# A nanobody at the strands of an AraC-type domain

The surface this nanobody covers is made mostly of beta strands and nearby loops, with hydrophobic side chains set among charged ones. It belongs to an AraC-type arabinose-binding/dimerisation domain-containing protein from Bacteroidota. All structures and binding outcomes here are computed, and no experiment backs them.

Target sequence: MNDEMKYIKAVRLYNTPDGGCDFEIGKIPTVTPMDVTTFWVQNHVDKYEKAAHPAPRRQYVVTLKGSLEFKVTNGKAFLIEPGIILIAEDTTGQGHTWELIKGETWERLYIPLAANAENHFIADY

Starting nanobody: QVQLVESGGGLVQAGGSLRLSCAASGFTEKIFSFAWYRQAPGKEREWVAAIYIDDDNTRYADSVKGRFTISRDNAKNTVYLQMNSLKPEDTAVYYCNVSLRVNDIELESYWGQGTQVTVSA

Modelled complex:
């Protein structure tokens, strides 16, 4: 398989030492089994979030439909759309914000990771 | 260096109209979006409207929907905010924001210095 068939794009949110958050762009390998205990789907959004919040736990967020802009503590931002997996690991500190930039819904799966589980994320250079 | 220059603010009576403009320059990246924010005295800055360049999709805060219209001029890298049926509650410094596409996922945004809008009763 070429590289496009071996990997899925991902963005990882993480805490910085000073209590903020930042992100890395990278990928997750295909054909790699991952144990999960539960997941759930969600399609409701408030029209906008007014304050930053950390992730409630380590989790994958898999977007099925919607286009979103996520903002981190230092003012940088990134896009989430179908085909990009979000790995939310900024579980402390100030956290991040997000808003829906197209359409009226964000259809997504939340898939928790256990505290010690490997996230299989490979950062880009 | 990226520069945003807002204009068109001023004093207007309730029920009146104003049109804000914001010209963006000093960059080579493609524009992802323009947005307008506002900040009233003693309050946090709040989002007002946005326009996304690839499809001209527009979005508005509930408080301005139906009264304000965001638009742009492709040739001039300029965004506009047409404000109709103005209320005293619309009094604020209005800030232009441009988001530039760094790569296919990453964005960077920049702010103007703001323009004052005052709506008298």

Numbering runs sequentially along each chain, with no antibody scheme. Every substitution is in the binder, and each variant is built on the running best and compared with it.

## 1. p.Asn103Ser

Is predicted binding stronger or weaker with p.Asn103Ser? Much stronger, and this becomes the running best.

In CDR3, Asn103 only grazes target Ile25, and serine makes no lasting contact. Elsewhere, binder Ser99 gains a hydrogen bond to target Glu69, and binder Ser109 pairs its backbone with target Gly75. The smaller residue may help indirectly by letting the loop settle.

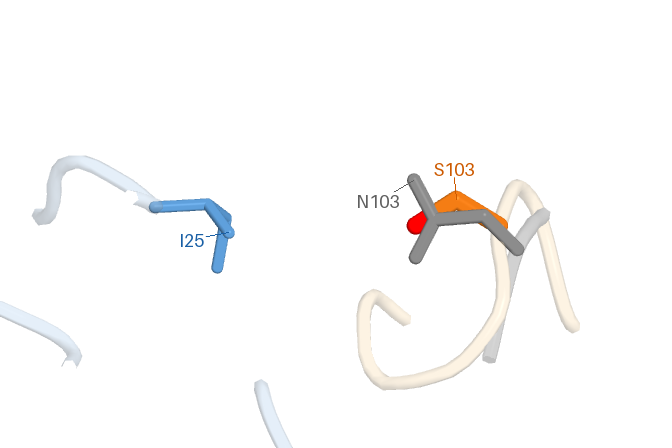
The p.Asn103Ser site near target Ile25, with the old side chain gray, the new one orange and the target blue. Throughout, dashed lines are the polar contacts of just the one model drawn; a bond that most other predictions lack is treated as absent in the text.

## 2. p.Phe32Leu + p.Leu107Tyr

What is the expected outcome of p.Phe32Leu + p.Leu107Tyr? Probably greatly diminished binding, so neither is kept.

Phe32 in CDR1 rests on target Leu79 and Ile101. Leu107 in CDR3 lies against target Glu69, Ala77 and Leu79, pairing backbones with Ala77. The variant has no reliable pose. Shrinking one side chain and enlarging the other may spoil their fit around Leu79.

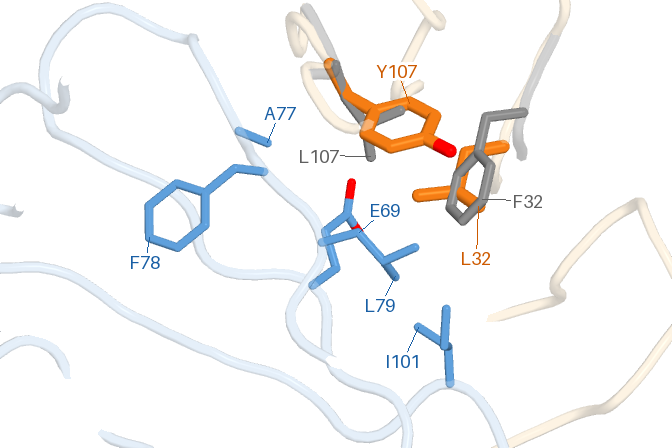
The p.Phe32Leu + p.Leu107Tyr sites with target Glu69, Ala77, Leu79 and Ile101.

## 3. p.Ser99Arg + p.Ile105Leu

Is the p.Ser99Arg + p.Ile105Leu variant predicted to bind worse? No, far better, and both CDR3 substitutions carry forward.

Ser99 offers a hydrogen bond to target Glu69. Arginine forms salt bridges with target Glu69 and Glu99 and lies against target Ile101, a plausible match for a long, positively charged side chain. Leu105 keeps isoleucine's packing on target Ile25 and Ile84 and its backbone pairing with Leu79, but loses Lys9. The pose also shifts, and the gain belongs to the pair.

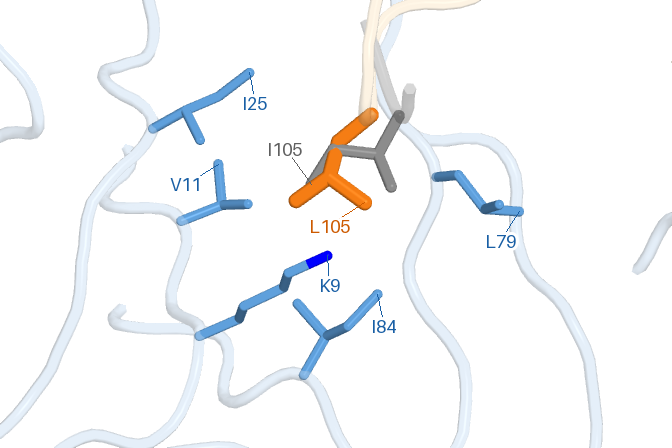
The p.Ile105Leu site with target Lys9, Ile25, Leu79 and Ile84.

## 4. p.Phe32Gln + p.Leu105Phe

Would p.Phe32Gln + p.Leu105Phe be a predicted step backward? Yes, a large one, and the running best stands.

No dependable pose emerges. Glutamine puts a polar group where Phe32 covers target Leu79 and Ile101, while phenylalanine may be too bulky for Leu105's place against target Ile25 and Ile84. Either could be responsible.

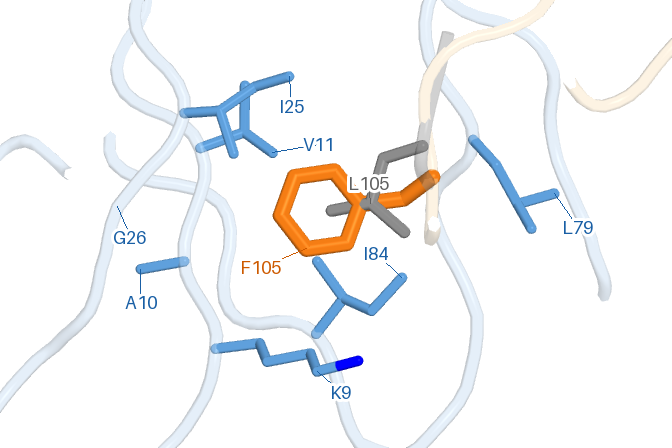
The p.Leu105Phe site with target Lys9, Ile25, Leu79 and Ile84.

## 5. p.Asp104Glu

Is p.Asp104Glu modelled as a stronger binder than the running best, or a weaker one? Neither; it is about equivalent, and aspartate stays.

Either acid at this CDR3 position forms a salt bridge with target Lys9, suggesting that charge matters more than length. Binder Arg59 also trades a hydrogen bond to target Leu100's backbone for a salt bridge with the target's own Glu104.

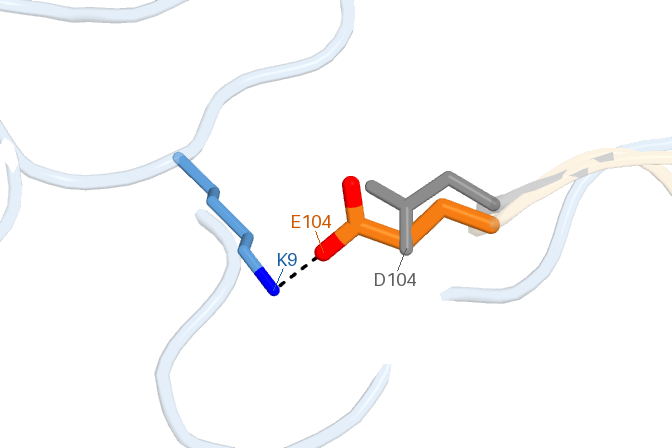
The p.Asp104Glu site with target Lys9.

## 6. p.Tyr52Met + p.Arg101Trp

Is p.Tyr52Met + p.Arg101Trp expected to bind more strongly than the running best? No, more weakly, so it is set aside.

Tyr52 in CDR2 packs against target Ile101 and Lys102 and hydrogen-bonds to the Ile101 backbone. Methionine, with no hydroxyl, retains only the Lys102 contact. In CDR3, tryptophan settles onto target Leu79, which Arg101 merely brushes. That new packing may not repay the CDR2 losses, though neither substitution is isolated.

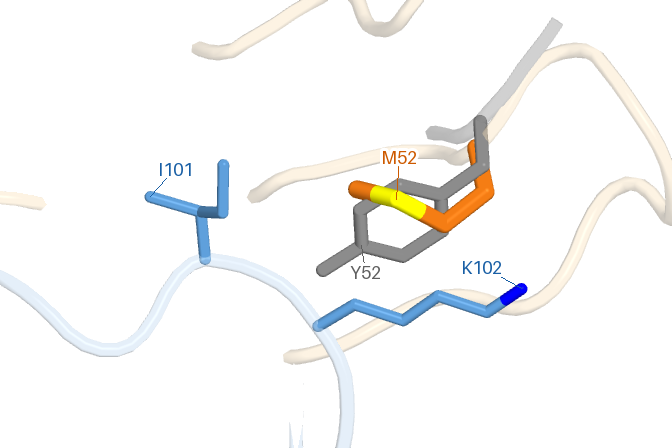
The p.Tyr52Met site with target Ile101 and Lys102.

## 7. p.Arg101Gly

Stronger or weaker: which describes predicted binding for p.Arg101Gly? Weaker, and arginine stays.

Glycine gives up Arg101's faint touch on target Leu79, which hardly explains the decline alone. It may also loosen CDR3, whose Asp104 now sits near the like-charged target Asp124.

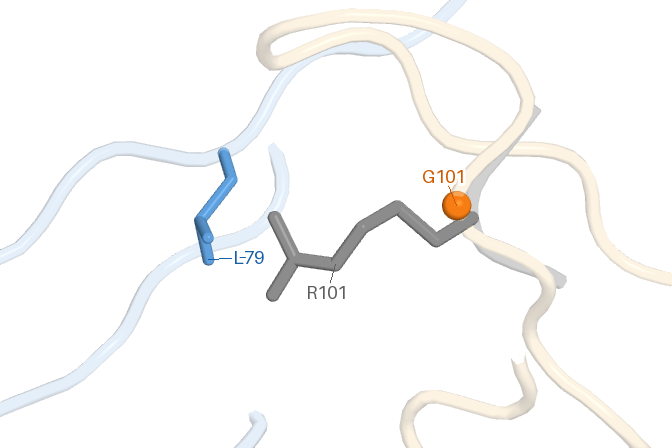
The p.Arg101Gly site beside target Leu79.

## 8. p.Arg99Gly

What binding outcome is expected from p.Arg99Gly? Probably a steep decline, and the variant is dropped.

Glycine loses the salt bridges to target Glu69 and Glu99 and the packing on target Ile101. The pose shifts, and binder framework residue Tyr37 leaves target Glu99 for Lys71. This single substitution suggests that Arg99 helps hold the binder's orientation, although glycine's flexibility could contribute too.

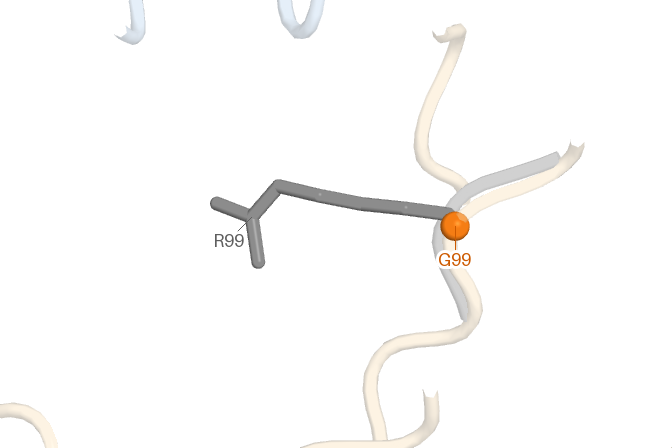
The p.Arg99Gly site with the old binder overlaid on the new pose and no target residue near enough to draw.

## 9. p.Arg59Gly + p.Arg99Ser

Will p.Arg59Gly + p.Arg99Ser bind worse, according to the prediction? Yes, far worse, so both arginines remain.

Arg59 in CDR2 hydrogen-bonds to the backbone of target Leu100 and Gly103 and leans on target Glu104. Glycine holds none of these. Ser99 manages a hydrogen bond to target Glu69 but no salt bridge, and the pose moves. Both losses plausibly hurt.

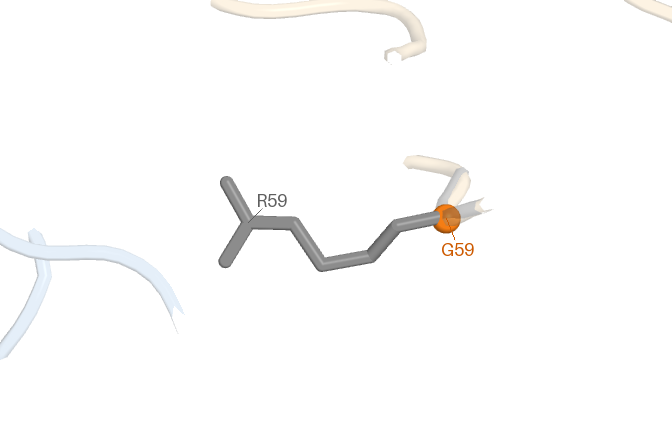
The p.Arg59Gly site with the old binder overlaid on the new pose and no target residue within drawing range.

## 10. p.Arg59Thr + p.Arg99Tyr + p.Leu107Ser

Would p.Arg59Thr + p.Arg99Tyr + p.Leu107Ser set this binder back? Yes, predicted binding worsens sharply, and nothing carries forward.

The variant cannot be placed with confidence. Threonine lacks Arg59's reach toward the target backbone, tyrosine lacks the charge for target Glu69 and Glu99, and serine offers target Leu79 little hydrophobic surface. Their separate costs are unknown.

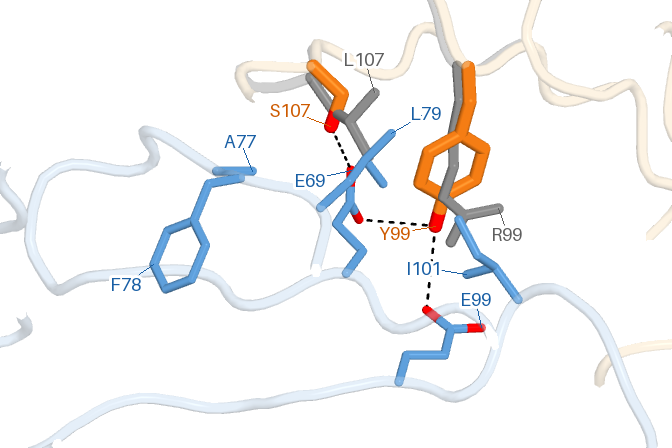
The p.Arg99Tyr and p.Leu107Ser sites with target Glu69, Leu79, Glu99 and Ile101.

## 11. p.Phe32Glu + p.Arg59Met + p.Leu107Ala

Which better describes p.Phe32Glu + p.Arg59Met + p.Leu107Ala, a stronger predicted binder or a weaker one? A much weaker one, leaving the running best unchanged.

Again the pose is uncertain, so explanations are tentative. Glutamate brings charge to Phe32's hydrophobic site, alanine shortens Leu107's reach toward target Leu79, and methionine cannot supply Arg59's side-chain hydrogen bonds.

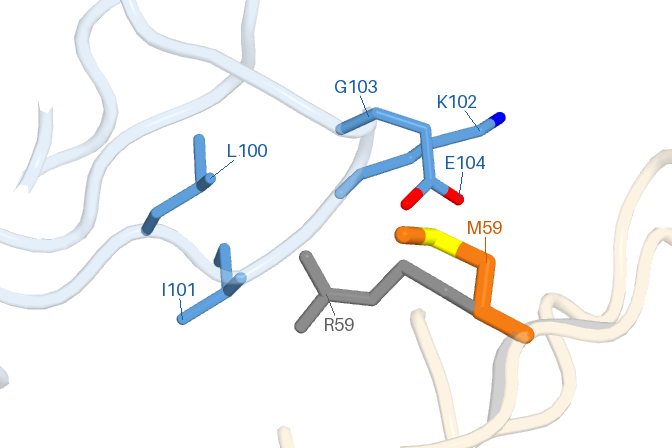
The p.Arg59Met site, with the variant overlaid on the earlier pose, beside target Leu100 through Glu104.

## 12. p.Asp56Gly + p.Arg101Tyr + p.Glu108Arg

Is p.Asp56Gly + p.Arg101Tyr + p.Glu108Arg a stronger predicted binder than the running best? Yes, stronger, and it takes over.

Tyr101 lays its ring against target Leu79, where arginine scarcely makes contact, and binder Leu105 picks up target Lys9. Positions 56 in CDR2 and 108 in CDR3 have no persistent target contact before or after. The ring is a tempting explanation, but tryptophan makes that contact in the weaker variant 6, and the other substitutions could act through loop shape or overall charge.

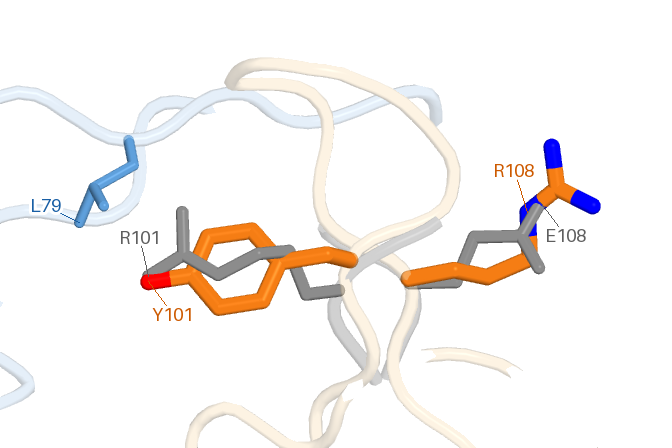
The p.Arg101Tyr and p.Glu108Arg sites with target Leu79.

## 13. p.Glu106Asp + p.Ser109Thr

Does p.Glu106Asp + p.Ser109Thr make predicted binding stronger or weaker? Weaker, so neither is retained.

In CDR3, the shorter Asp106 still touches target Phe23, and Thr109 hydrogen-bonds to target Glu69, which serine only skims. Binder Leu107 even gains packing on target Glu69 and Phe78. These contacts do not explain the decline.

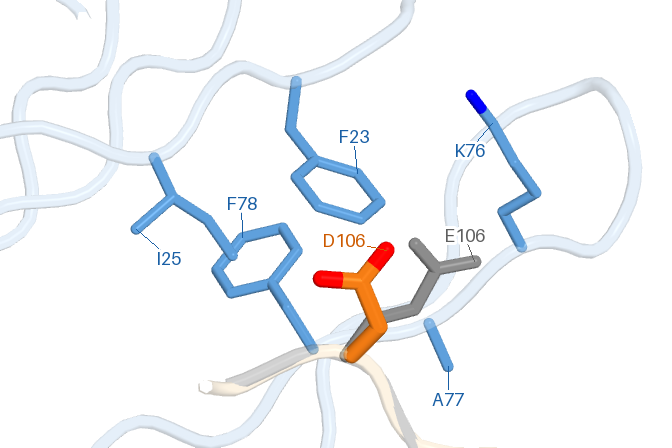
The p.Glu106Asp site with target Phe23, Ile25 and Phe78.

## 14. p.Tyr52Arg + p.Leu105Met + p.Leu107Met

What should we expect from p.Tyr52Arg + p.Leu105Met + p.Leu107Met? Probably much poorer binding, and the running best holds.

No trustworthy pose is found. Arginine replaces Tyr52's ring with a positive charge near target Lys102. The leucines lie in the CDR3 stretch that pairs with target Ala77 and Leu79, and flexible methionines may fit less snugly there. No single cause can be picked out.

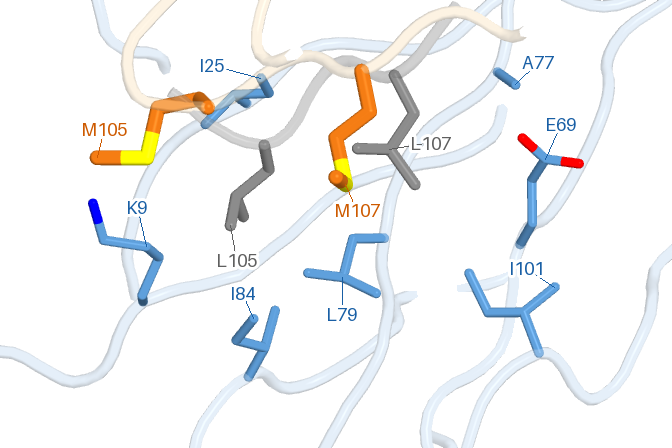
The p.Leu105Met and p.Leu107Met sites, with the variant overlaid on the earlier pose, near target Ile25, Ala77, Leu79 and Ile84.

## 15. p.Phe32Leu + p.Tyr52Asn

Is p.Phe32Leu + p.Tyr52Asn predicted to bind worse? Yes, worse, and both aromatic residues stay.

Leu32 still reaches target Leu79 and Ile101 but loses Lys102. Asn52 touches Lys102 while giving up tyrosine's packing and hydrogen bond at Ile101. The smaller side chains probably cover this strand less fully. Still, a pose survives, so Leu32 does not by itself always cause the breakdown seen in variant 2.

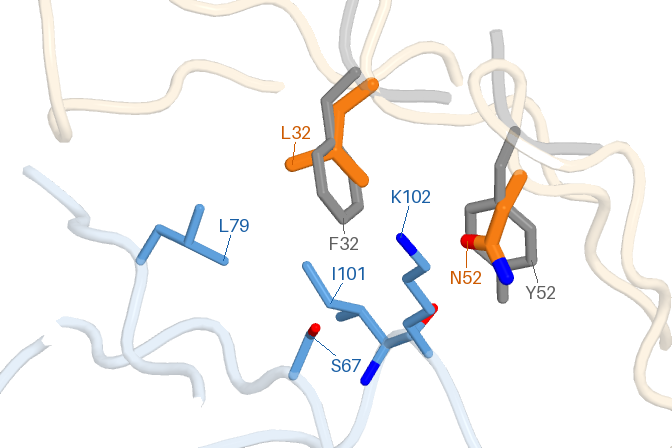
The p.Phe32Leu + p.Tyr52Asn sites with target Leu79, Ile101 and Lys102.

## 16. p.Tyr52Arg + p.Arg59Met

Would p.Tyr52Arg + p.Arg59Met be a step backward in the model? Yes, a long one, and it is not adopted.

Arg52 gains a hydrogen bond to target Ser67 and a salt bridge with target Glu81, but abandons Ile101 and sits near the positive Lys102. Binder Asp54 loses its salt bridge to that lysine. Met59 packs along target Ile101 to Gly103 without arginine's hydrogen bond to Gly103. The new contacts apparently fail to make up for those lost.

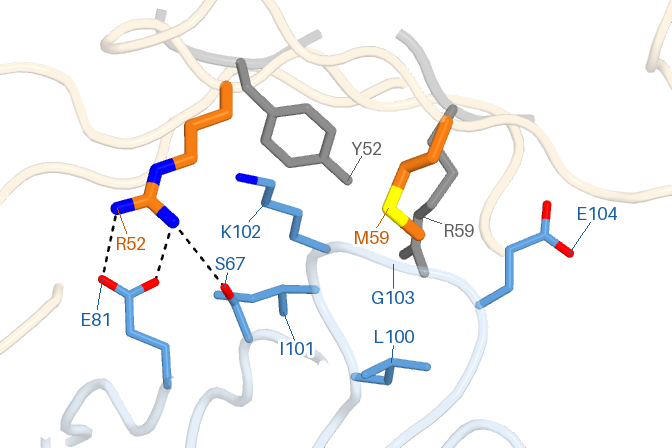
The p.Tyr52Arg + p.Arg59Met sites with target Ser67, Glu81, Ile101, Lys102 and Gly103.

## What this target wants from a binder

The best design overall is variant 12, which carries p.Asp56Gly + p.Ser99Arg + p.Arg101Tyr + p.Asn103Ser + p.Ile105Leu + p.Glu108Arg. It has a confidently modelled interface and is predicted to bind far better than the start.

Final sequence: QVQLVESGGGLVQAGGSLRLSCAASGFTEKIFSFAWYRQAPGKEREWVAAIYIDDGNTRYADSVKGRFTISRDNAKNTVYLQMNSLKPEDTAVYYCNVRLYVSDLELRSYWGQGTQVTVSA

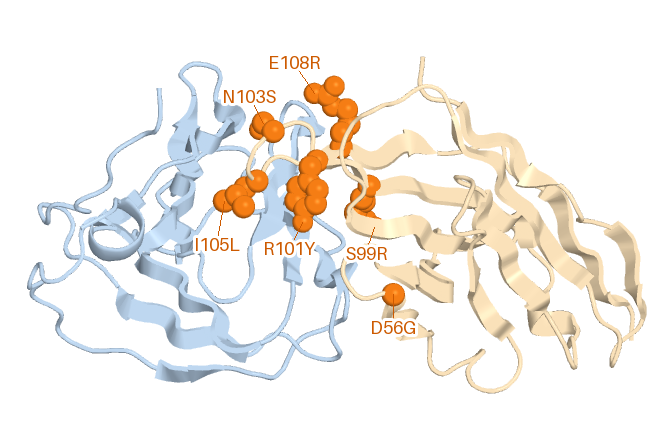
The final complex, with the target pale blue, the binder pale orange and side chains that differ from the start as orange spheres.

The predictions favor hydrophobic cover for target Leu79 and Ile101. Binder Phe32 spans them, Tyr101 adds packing on Leu79, and Tyr52 brings a ring and a hydrogen bond to Ile101. They also favor leucines at binder positions 105 and 107, where CDR3 pairs with the target backbone and Leu105 meets target Ile25 and Ile84. Much of this evidence comes from combined substitutions.

Around that core, the predictions favor arginine at binder position 99, facing target Glu69 and Glu99, and at 59, reaching target Gly103's backbone. Either acid serves at binder position 104, opposite target Lys9. Binder Asp54 and Asp55 pair with target Lys102, though neither is varied here. Serine is preferred to asparagine at binder position 103, despite making no lasting contact.

The predictions argue against glycine at binder positions 99 and 101 and, less directly, against polar residues at 32 or replacing Tyr52, Arg59 or either leucine. They also caution against judging a variant by its new contacts alone, since several gain contacts and are still expected to bind worse.